# A nanobody against a SnoaL-like protein

A glutamate on a strand, with tyrosines and leucines nearby, is the most distinctive residue of this site on a SnoaL-like domain-containing protein from Pseudomonadota. Helices and loops also contribute to the surface, and the binder is a nanobody of 116 residues.

Target sequence: MTANFTGPLEDRVAIREVIETYADAVNRFDEELWASLWVEDSHWDLSHYPELGIVNGKRAIVDLWRSAMPAYPQLSFMVTIGAIRVDGDAAEARAYISEVYAEPGTERDKRARACYNDRLVRRDGRWFLQSRVFNIIHQT

Starting nanobody: QLQLVESGGGLVQAGGSMRLSCAASGTLSIDEMGWHRQAPGKQRELVAKINDDGIYYDDSVKGRFTISRDNTKNTVYLQMNSLKVEDTAVYYCAARLSKDSRFYYWGQGTQVTVSS

Structure prediction before any mutation:
Amino acid sequence: MTANFTGPLEDRVAIREVIETYADAVNRFDEELWASLWVEDSHWDLSHYPELGIVNGKRAIVDLWRSAMPAYPQLSFMVTIGAIRVDGDAAEARAYISEVYAEPGTERDKRARACYNDRLVRRDGRWFLQSRVFNIIHQT
Amino acid sequence: QLQLVESGGGLVQAGGSMRLSCAASGTLSIDEMGWHRQAPGKQRELVAKINDDGIYYDDSVKGRFTISRDNTKNTVYLQMNSLKVEDTAVYYCAARLSKDSRFYYWGQGTQVTVSS
Repeated sequence: MTANFTGPLEDRVAIREVIETYADAVNRFDEELWASLWVEDSHWDLSHYPELGIVNGKRAIVDLWRSAMPAYPQLSFMVTIGAIRVDGDAAEARAYISEVYAEPGTERDKRARACYNDRLVRRDGRWFLQSRVFNIIHQT
Repeated sequence: QLQLVESGGGLVQAGGSMRLSCAASGTLSIDEMGWHRQAPGKQRELVAKINDDGIYYDDSVKGRFTISRDNTKNTVYLQMNSLKVEDTAVYYCAARLSKDSRFYYWGQGTQVTVSS
């Protein structure tokens, strides 16, 4: 049976910090910090939204994020990490997302629960997101 | 992809009128189009929108503003009458491919300034 957290402790802590830094960058609307977490050859799989599909490449990923975020100035993005499995310079992770946000111009909160299935790579001693696959669990 | 281009902003006296236009380019089908505004130091807020469910107006503009849409051109309009100084803001065209989507497409914004 495969444990949820495997591989060197230092790598698992570093990967946890990448995933938590992602959440912090979203909550603070910090584009530069958010962008720094992706390698150039990366993929953001948003196939839950058929019109978006898979967004390929760091530039395209950041461009989409920049255009979308102004709608949700009060977004709260919370993460709980379910698994981190390290294999050399590659890793997989599973992260559960809870978001609270409002439609523009309203004060009523909406909630979304989602899961990210991630692949990460180590480059030059640092861990980066290579791909994130977004799946909605429940939203109101 | 989808690009939104606004036109029609500028300076107007209180009590005056102004018409904003926004054209969507691209091949995507758009369910919802609308207008949002952002005054200095404030958050972006919904002004009016139109989708398959109908038309919505914020209470602050109801009776003064009219939204309309030409589906053959994917163009949305905002007719603003009886303008007040508090209507001063950057007005953004917005689109969603589905009214249930969280992903908004935005124009670059057009400044509307209402002077007393």

Every structure and binding outcome here is computed rather than measured. Numbering is sequential along each chain and follows no antibody scheme. Each variant is compared with its parent, the best design so far.

## CDR3 and the target's strands and helices

How do S to Y at position 101 and R to M at position 102 rate as a joint change to the binder?

Result: Harmful, the prediction suggests. In the parent, binder R102 forms a salt bridge with the strand glutamate, target E99, rests against target Y101 and makes a backbone hydrogen bond to target Y72. Binder S101 only grazes target E51. Methionine cannot keep the salt bridge, but the variant has no reliable pose, and either replacement could be responsible.

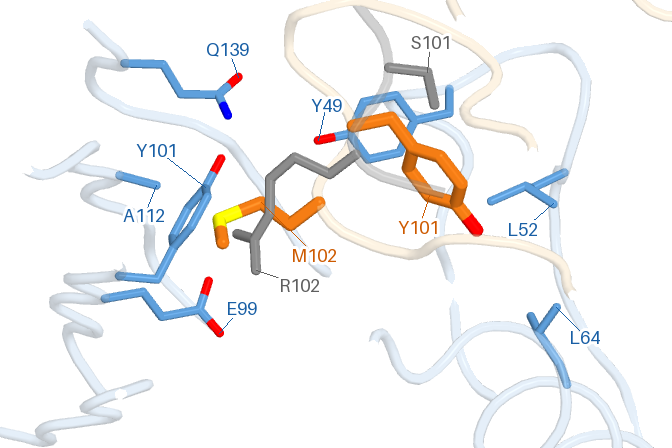
S to Y at position 101 and R to M at position 102 near target Y49, E99 and Y101, with old side chains gray, new ones orange and target residues blue. Here and below, any dashes link polar atoms that lie close in one sampled model; only those that persist from model to model count as bonds in the text.

Suppose the binder takes F to H at position 103. Is that an upgrade?

Result: No, a predicted downgrade. Binder F103 lies against target L46, Y49, L52, L64 and A68, a largely nonpolar patch. With histidine, the model cannot place the binder confidently. The more polar ring probably suits these surroundings poorly.

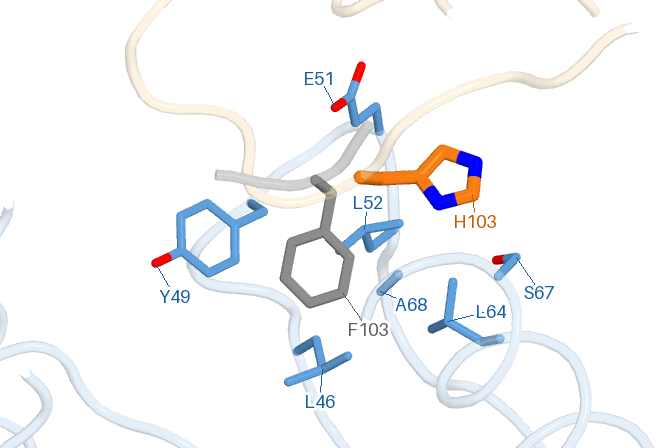
F to H at position 103, with target L46, Y49, L52, L64 and A68.

Does F to L at position 103 make this a better binder?

Result: No, it is predicted to be about the same. Of the phenylalanine's partners, leucine keeps only target L52. Nonpolar character may matter more here than covering the whole patch.

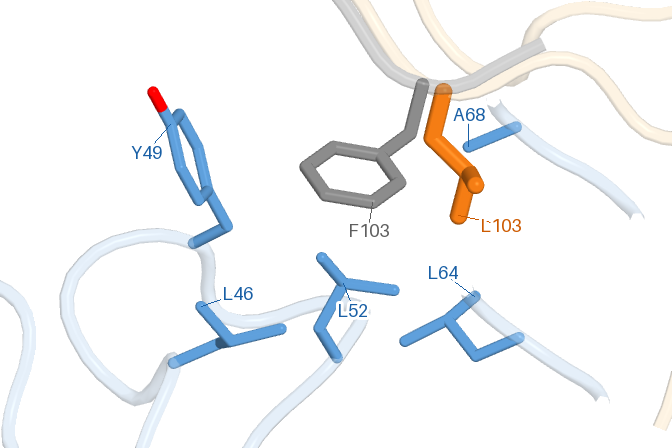
F to L at position 103, beside target Y49, L52 and L64.

What happens to predicted affinity with F to M at binder position 103?

Result: Predicted affinity holds steady. Methionine likewise touches only target L52, suggesting that a flexible nonpolar chain can stand in for the ring. The parent keeps F103.

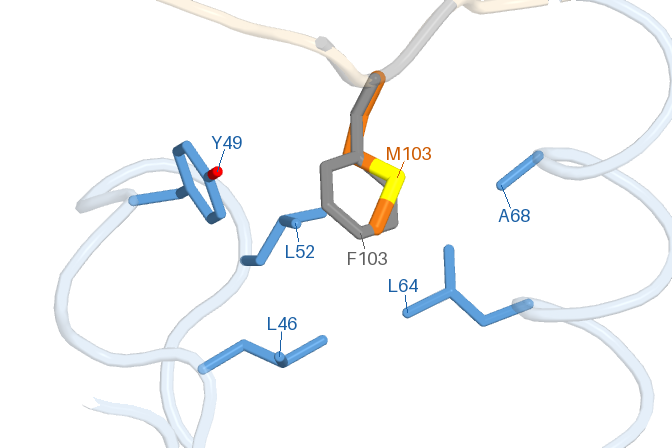
F to M at position 103, beside target L52, L64 and A68.

How does R to T at binder position 102 rate?

Result: Most likely harmful, by the prediction. Short, uncharged threonine cannot reproduce the arginine's salt bridge to target E99, and no dependable pose emerges. Because this replacement comes alone, it points to a need for the arginine's charge, its reach or both.

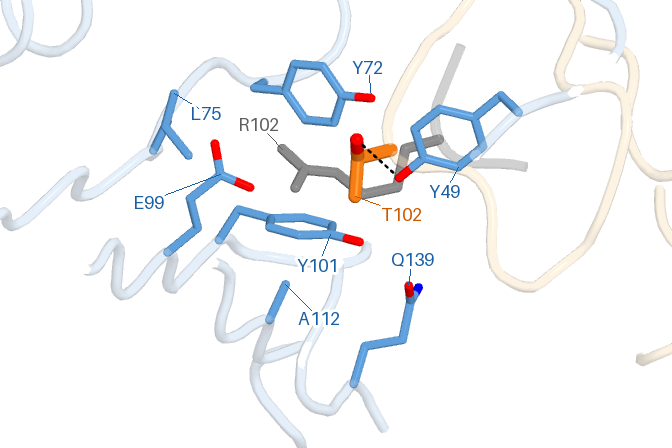
R to T at position 102, with target Y72, E99 and Y101.

Would N to D at binder position 51, together with R to L at position 102, be an upgrade?

Result: No, a computed downgrade. Binder N51, in CDR2, has no stable target contact in the parent, and the variant's placement is uncertain. Losing the charge opposite target E99 would fit all the replacements at position 102, although the new aspartate may also contribute.

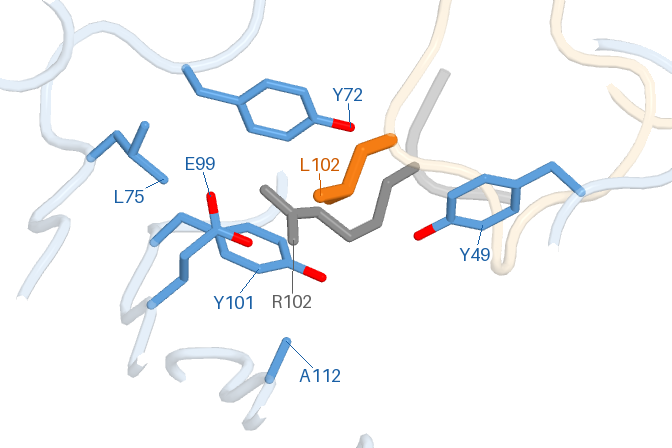
R to L at position 102, with target Y72, E99 and Y101.

## CDR2 and the target's loop and adjoining strand

Does Y to E at position 56 make the nanobody a better binder?

Result: Yes, in the prediction it does, and this variant becomes the parent. The tyrosine has no consistent partner, whereas glutamate forms a salt bridge with target R108. Binder framework residue L46 also gains a backbone-to-backbone hydrogen bond with target G105 and settles against target G105 and T106, while binder Y104 leaves target A71. The new charge pair plausibly helps seat the framework on this loop.

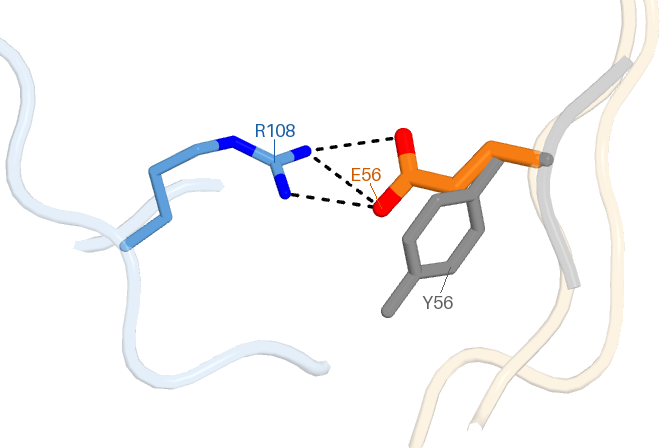
Y to E at position 56 beside target R108, with the old binder laid onto the new pose.

How does predicted affinity respond to E to D at binder position 56?

Result: Predicted affinity falls. Aspartate keeps the charge but is one carbon shorter, apparently too short to hold target R108. Binder L46 loses its hydrogen bond to target G105 and its contact with target T106, and the parent's salt bridge between binder K49 and target E103 disappears. New contacts with target S67, P70 and A71 do not seem to compensate.

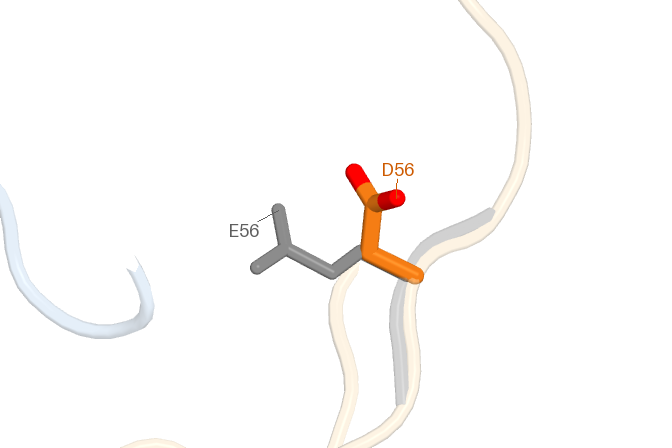
E to D at position 56, with the old binder laid onto the new pose and no target residue near enough to draw.

How does K to Y at binder position 49 rate?

Result: Very harmful, according to the model, which finds no convincing pose. Binder K49 pairs with target E103, despite lying near the like charge of target R108. Tyrosine removes that repulsion but also gives up the salt bridge and adds bulk, probably at much greater cost.

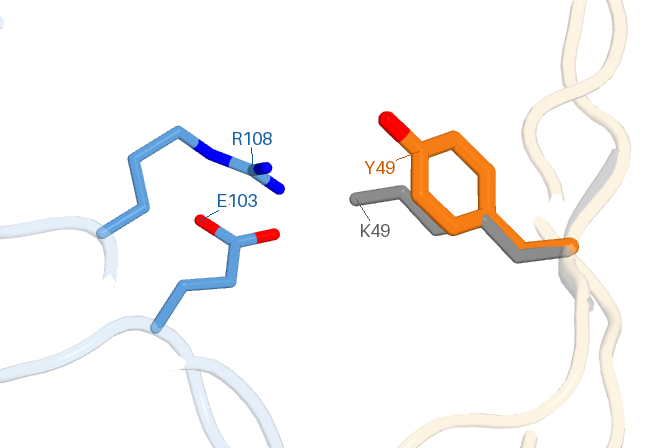
K to Y at position 49 near target E103 and R108, with the variant laid onto the parent's pose.

## Target loops facing CDR3 and CDR2

Suppose the binder takes S to Y at position 101 alone. Is that an upgrade?

Result: No, a downgrade is predicted. In the current parent, binder S101 hydrogen-bonds to target E51. Tyrosine trades that bond for contact with target Y49, so a small polar side chain appears to suit this loop better than a large ring.

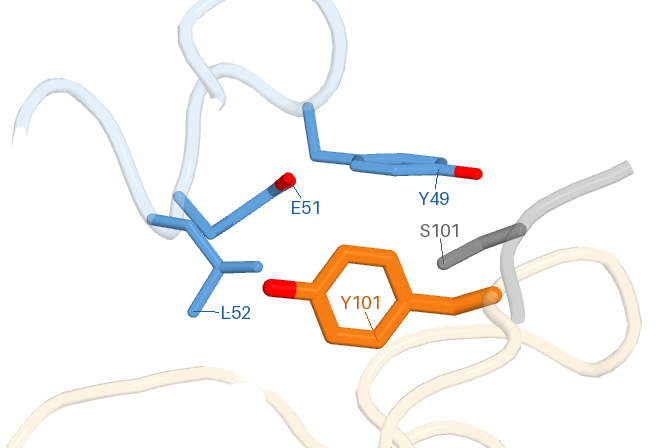
S to Y at position 101, with target Y49, E51 and L52.

Does E to W at position 56 give a better binder?

Result: No, a worse one in the model. Tryptophan touches target G105 but cannot form the salt bridge to target R108. As with aspartate, the hydrogen bond to target G105, the contact with target T106 and the bridge to target E103 go too. Contacts appear at target S67, P70 and P104, yet the favored arrangement seems to depend on glutamate.

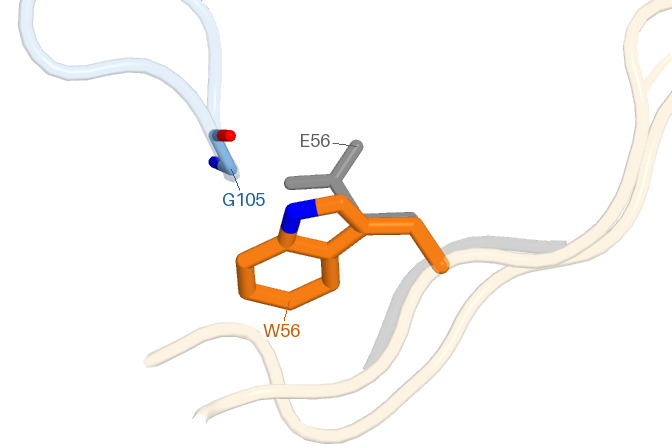
E to W at position 56 beside target G105, with the old binder laid onto the new pose.

## Along CDR3

What do D to R at binder position 100 and F to Y at position 103 together do to predicted affinity?

Result: Predicted affinity rises, and both replacements pass into the new parent. Position 100 makes a backbone hydrogen bond to target Q139 with either side chain. In the outgoing parent, binder F103 touches target E51, L52 and L64. Tyrosine keeps both leucines, exchanges target E51 for A68 and hydrogen-bonds to target S67. A hydroxyl on a largely nonpolar ring plausibly suits this helix, but the charge reversal at position 100 may matter too, so neither replacement earns the credit alone.

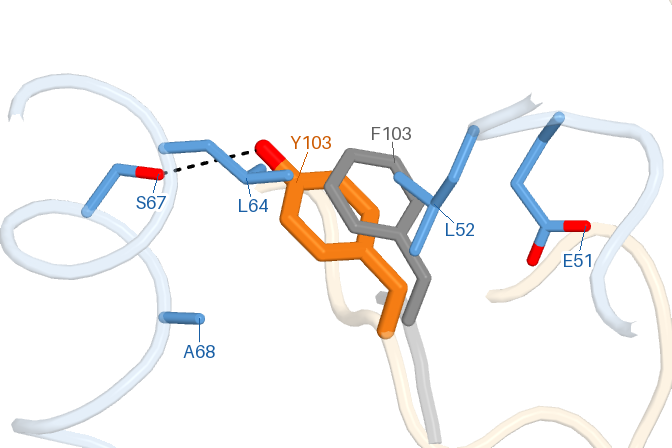
F to Y at position 103, with target L52, L64, S67 and A68.

How does R to L at binder position 96 rate?

Result: Beneficial, the prediction suggests, and the variant becomes the parent. Binder R96 forms a salt bridge with target E103 in the starting design but by now only brushes it. Leucine has no lasting target contact, and binder R102 loses a contact with target Y49. These contacts do not explain the gain.

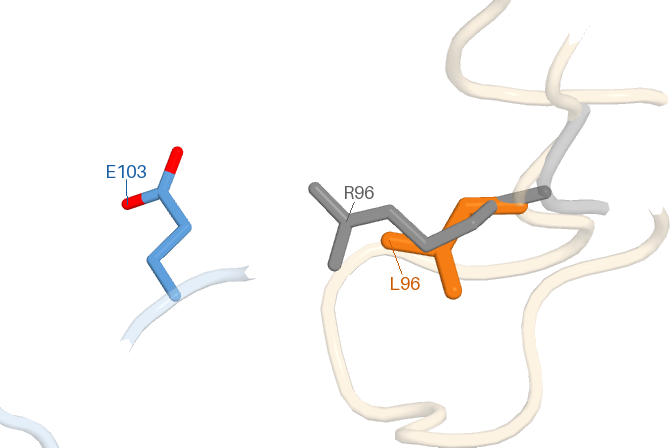
R to L at position 96, near target E103.

Would S to F at binder position 101 be an upgrade?

Result: No, a large predicted downgrade. Phenylalanine cannot make the serine's hydrogen bond to target E51, and the model no longer settles on a pose. As with tyrosine, the lost bond and added bulk are likely causes.

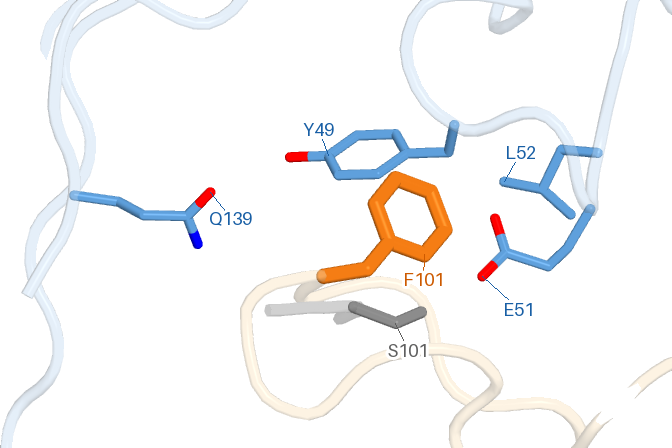
S to F at position 101, with target Y49, E51, L52 and Q139.

Do R to Y at position 100 and S to L at position 101 make a better binder?

Result: No, a far worse one is predicted. In the parent, these positions hydrogen-bond to target Q139 and E51 respectively, while the variant has no trustworthy pose. Losing the serine fits the other results at position 101, though the effect of the tyrosine cannot be separated.

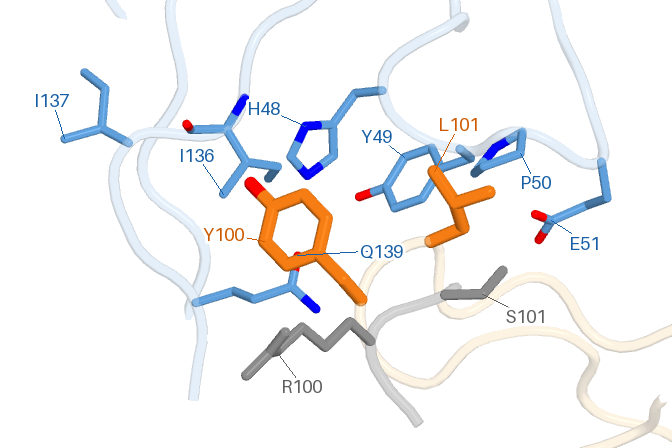
R to Y at position 100 and S to L at position 101 near target Y49, E51 and Q139, with the variant laid onto the parent's pose.

## The whole interface

Which design comes out best?

It carries Y to E at position 56, R to L at position 96, D to R at position 100 and F to Y at position 103. Its modelled interface is confident, and its predicted binding is far better than that of the start.

Final sequence: QLQLVESGGGLVQAGGSMRLSCAASGTLSIDEMGWHRQAPGKQRELVAKINDDGIEYDDSVKGRFTISRDNTKNTVYLQMNSLKVEDTAVYYCAALLSKRSRYYYWGQGTQVTVSS

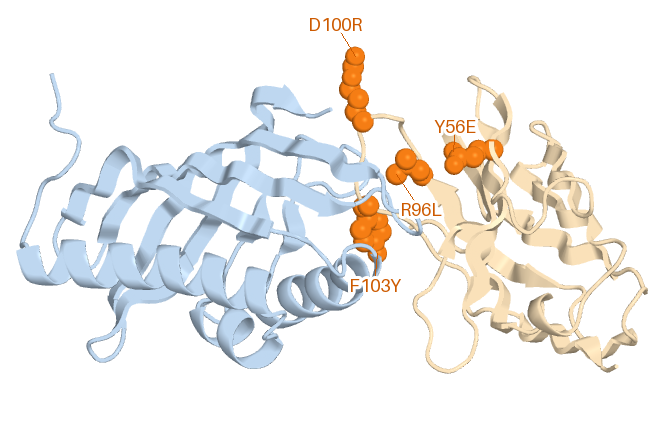
The final complex, with the target pale blue, the binder pale orange and side chains that differ from the start as orange spheres.

What does this target want from a binder?

The predictions favor complementary charges with enough reach: binder R102 opposite target E99, binder K49 opposite target E103 and binder E56 opposite target R108. Alongside them, binder H36, L46 and Y104 lie against the target loop from P104 to T106.

Binder position 103 calls for a largely nonpolar side chain against target L52. Phenylalanine, leucine and methionine fare alike, and tyrosine, which also bonds to target S67, is favored when it comes with binder R100. Position 101 does best with small, polar serine facing target E51. With the other replacements in place, leucine is preferred to arginine at position 96.

The predictions argue against uncharged replacements at binder position 102, tyrosine at 49, aspartate or aromatic rings at 56, histidine at 103 and bulky side chains at 101.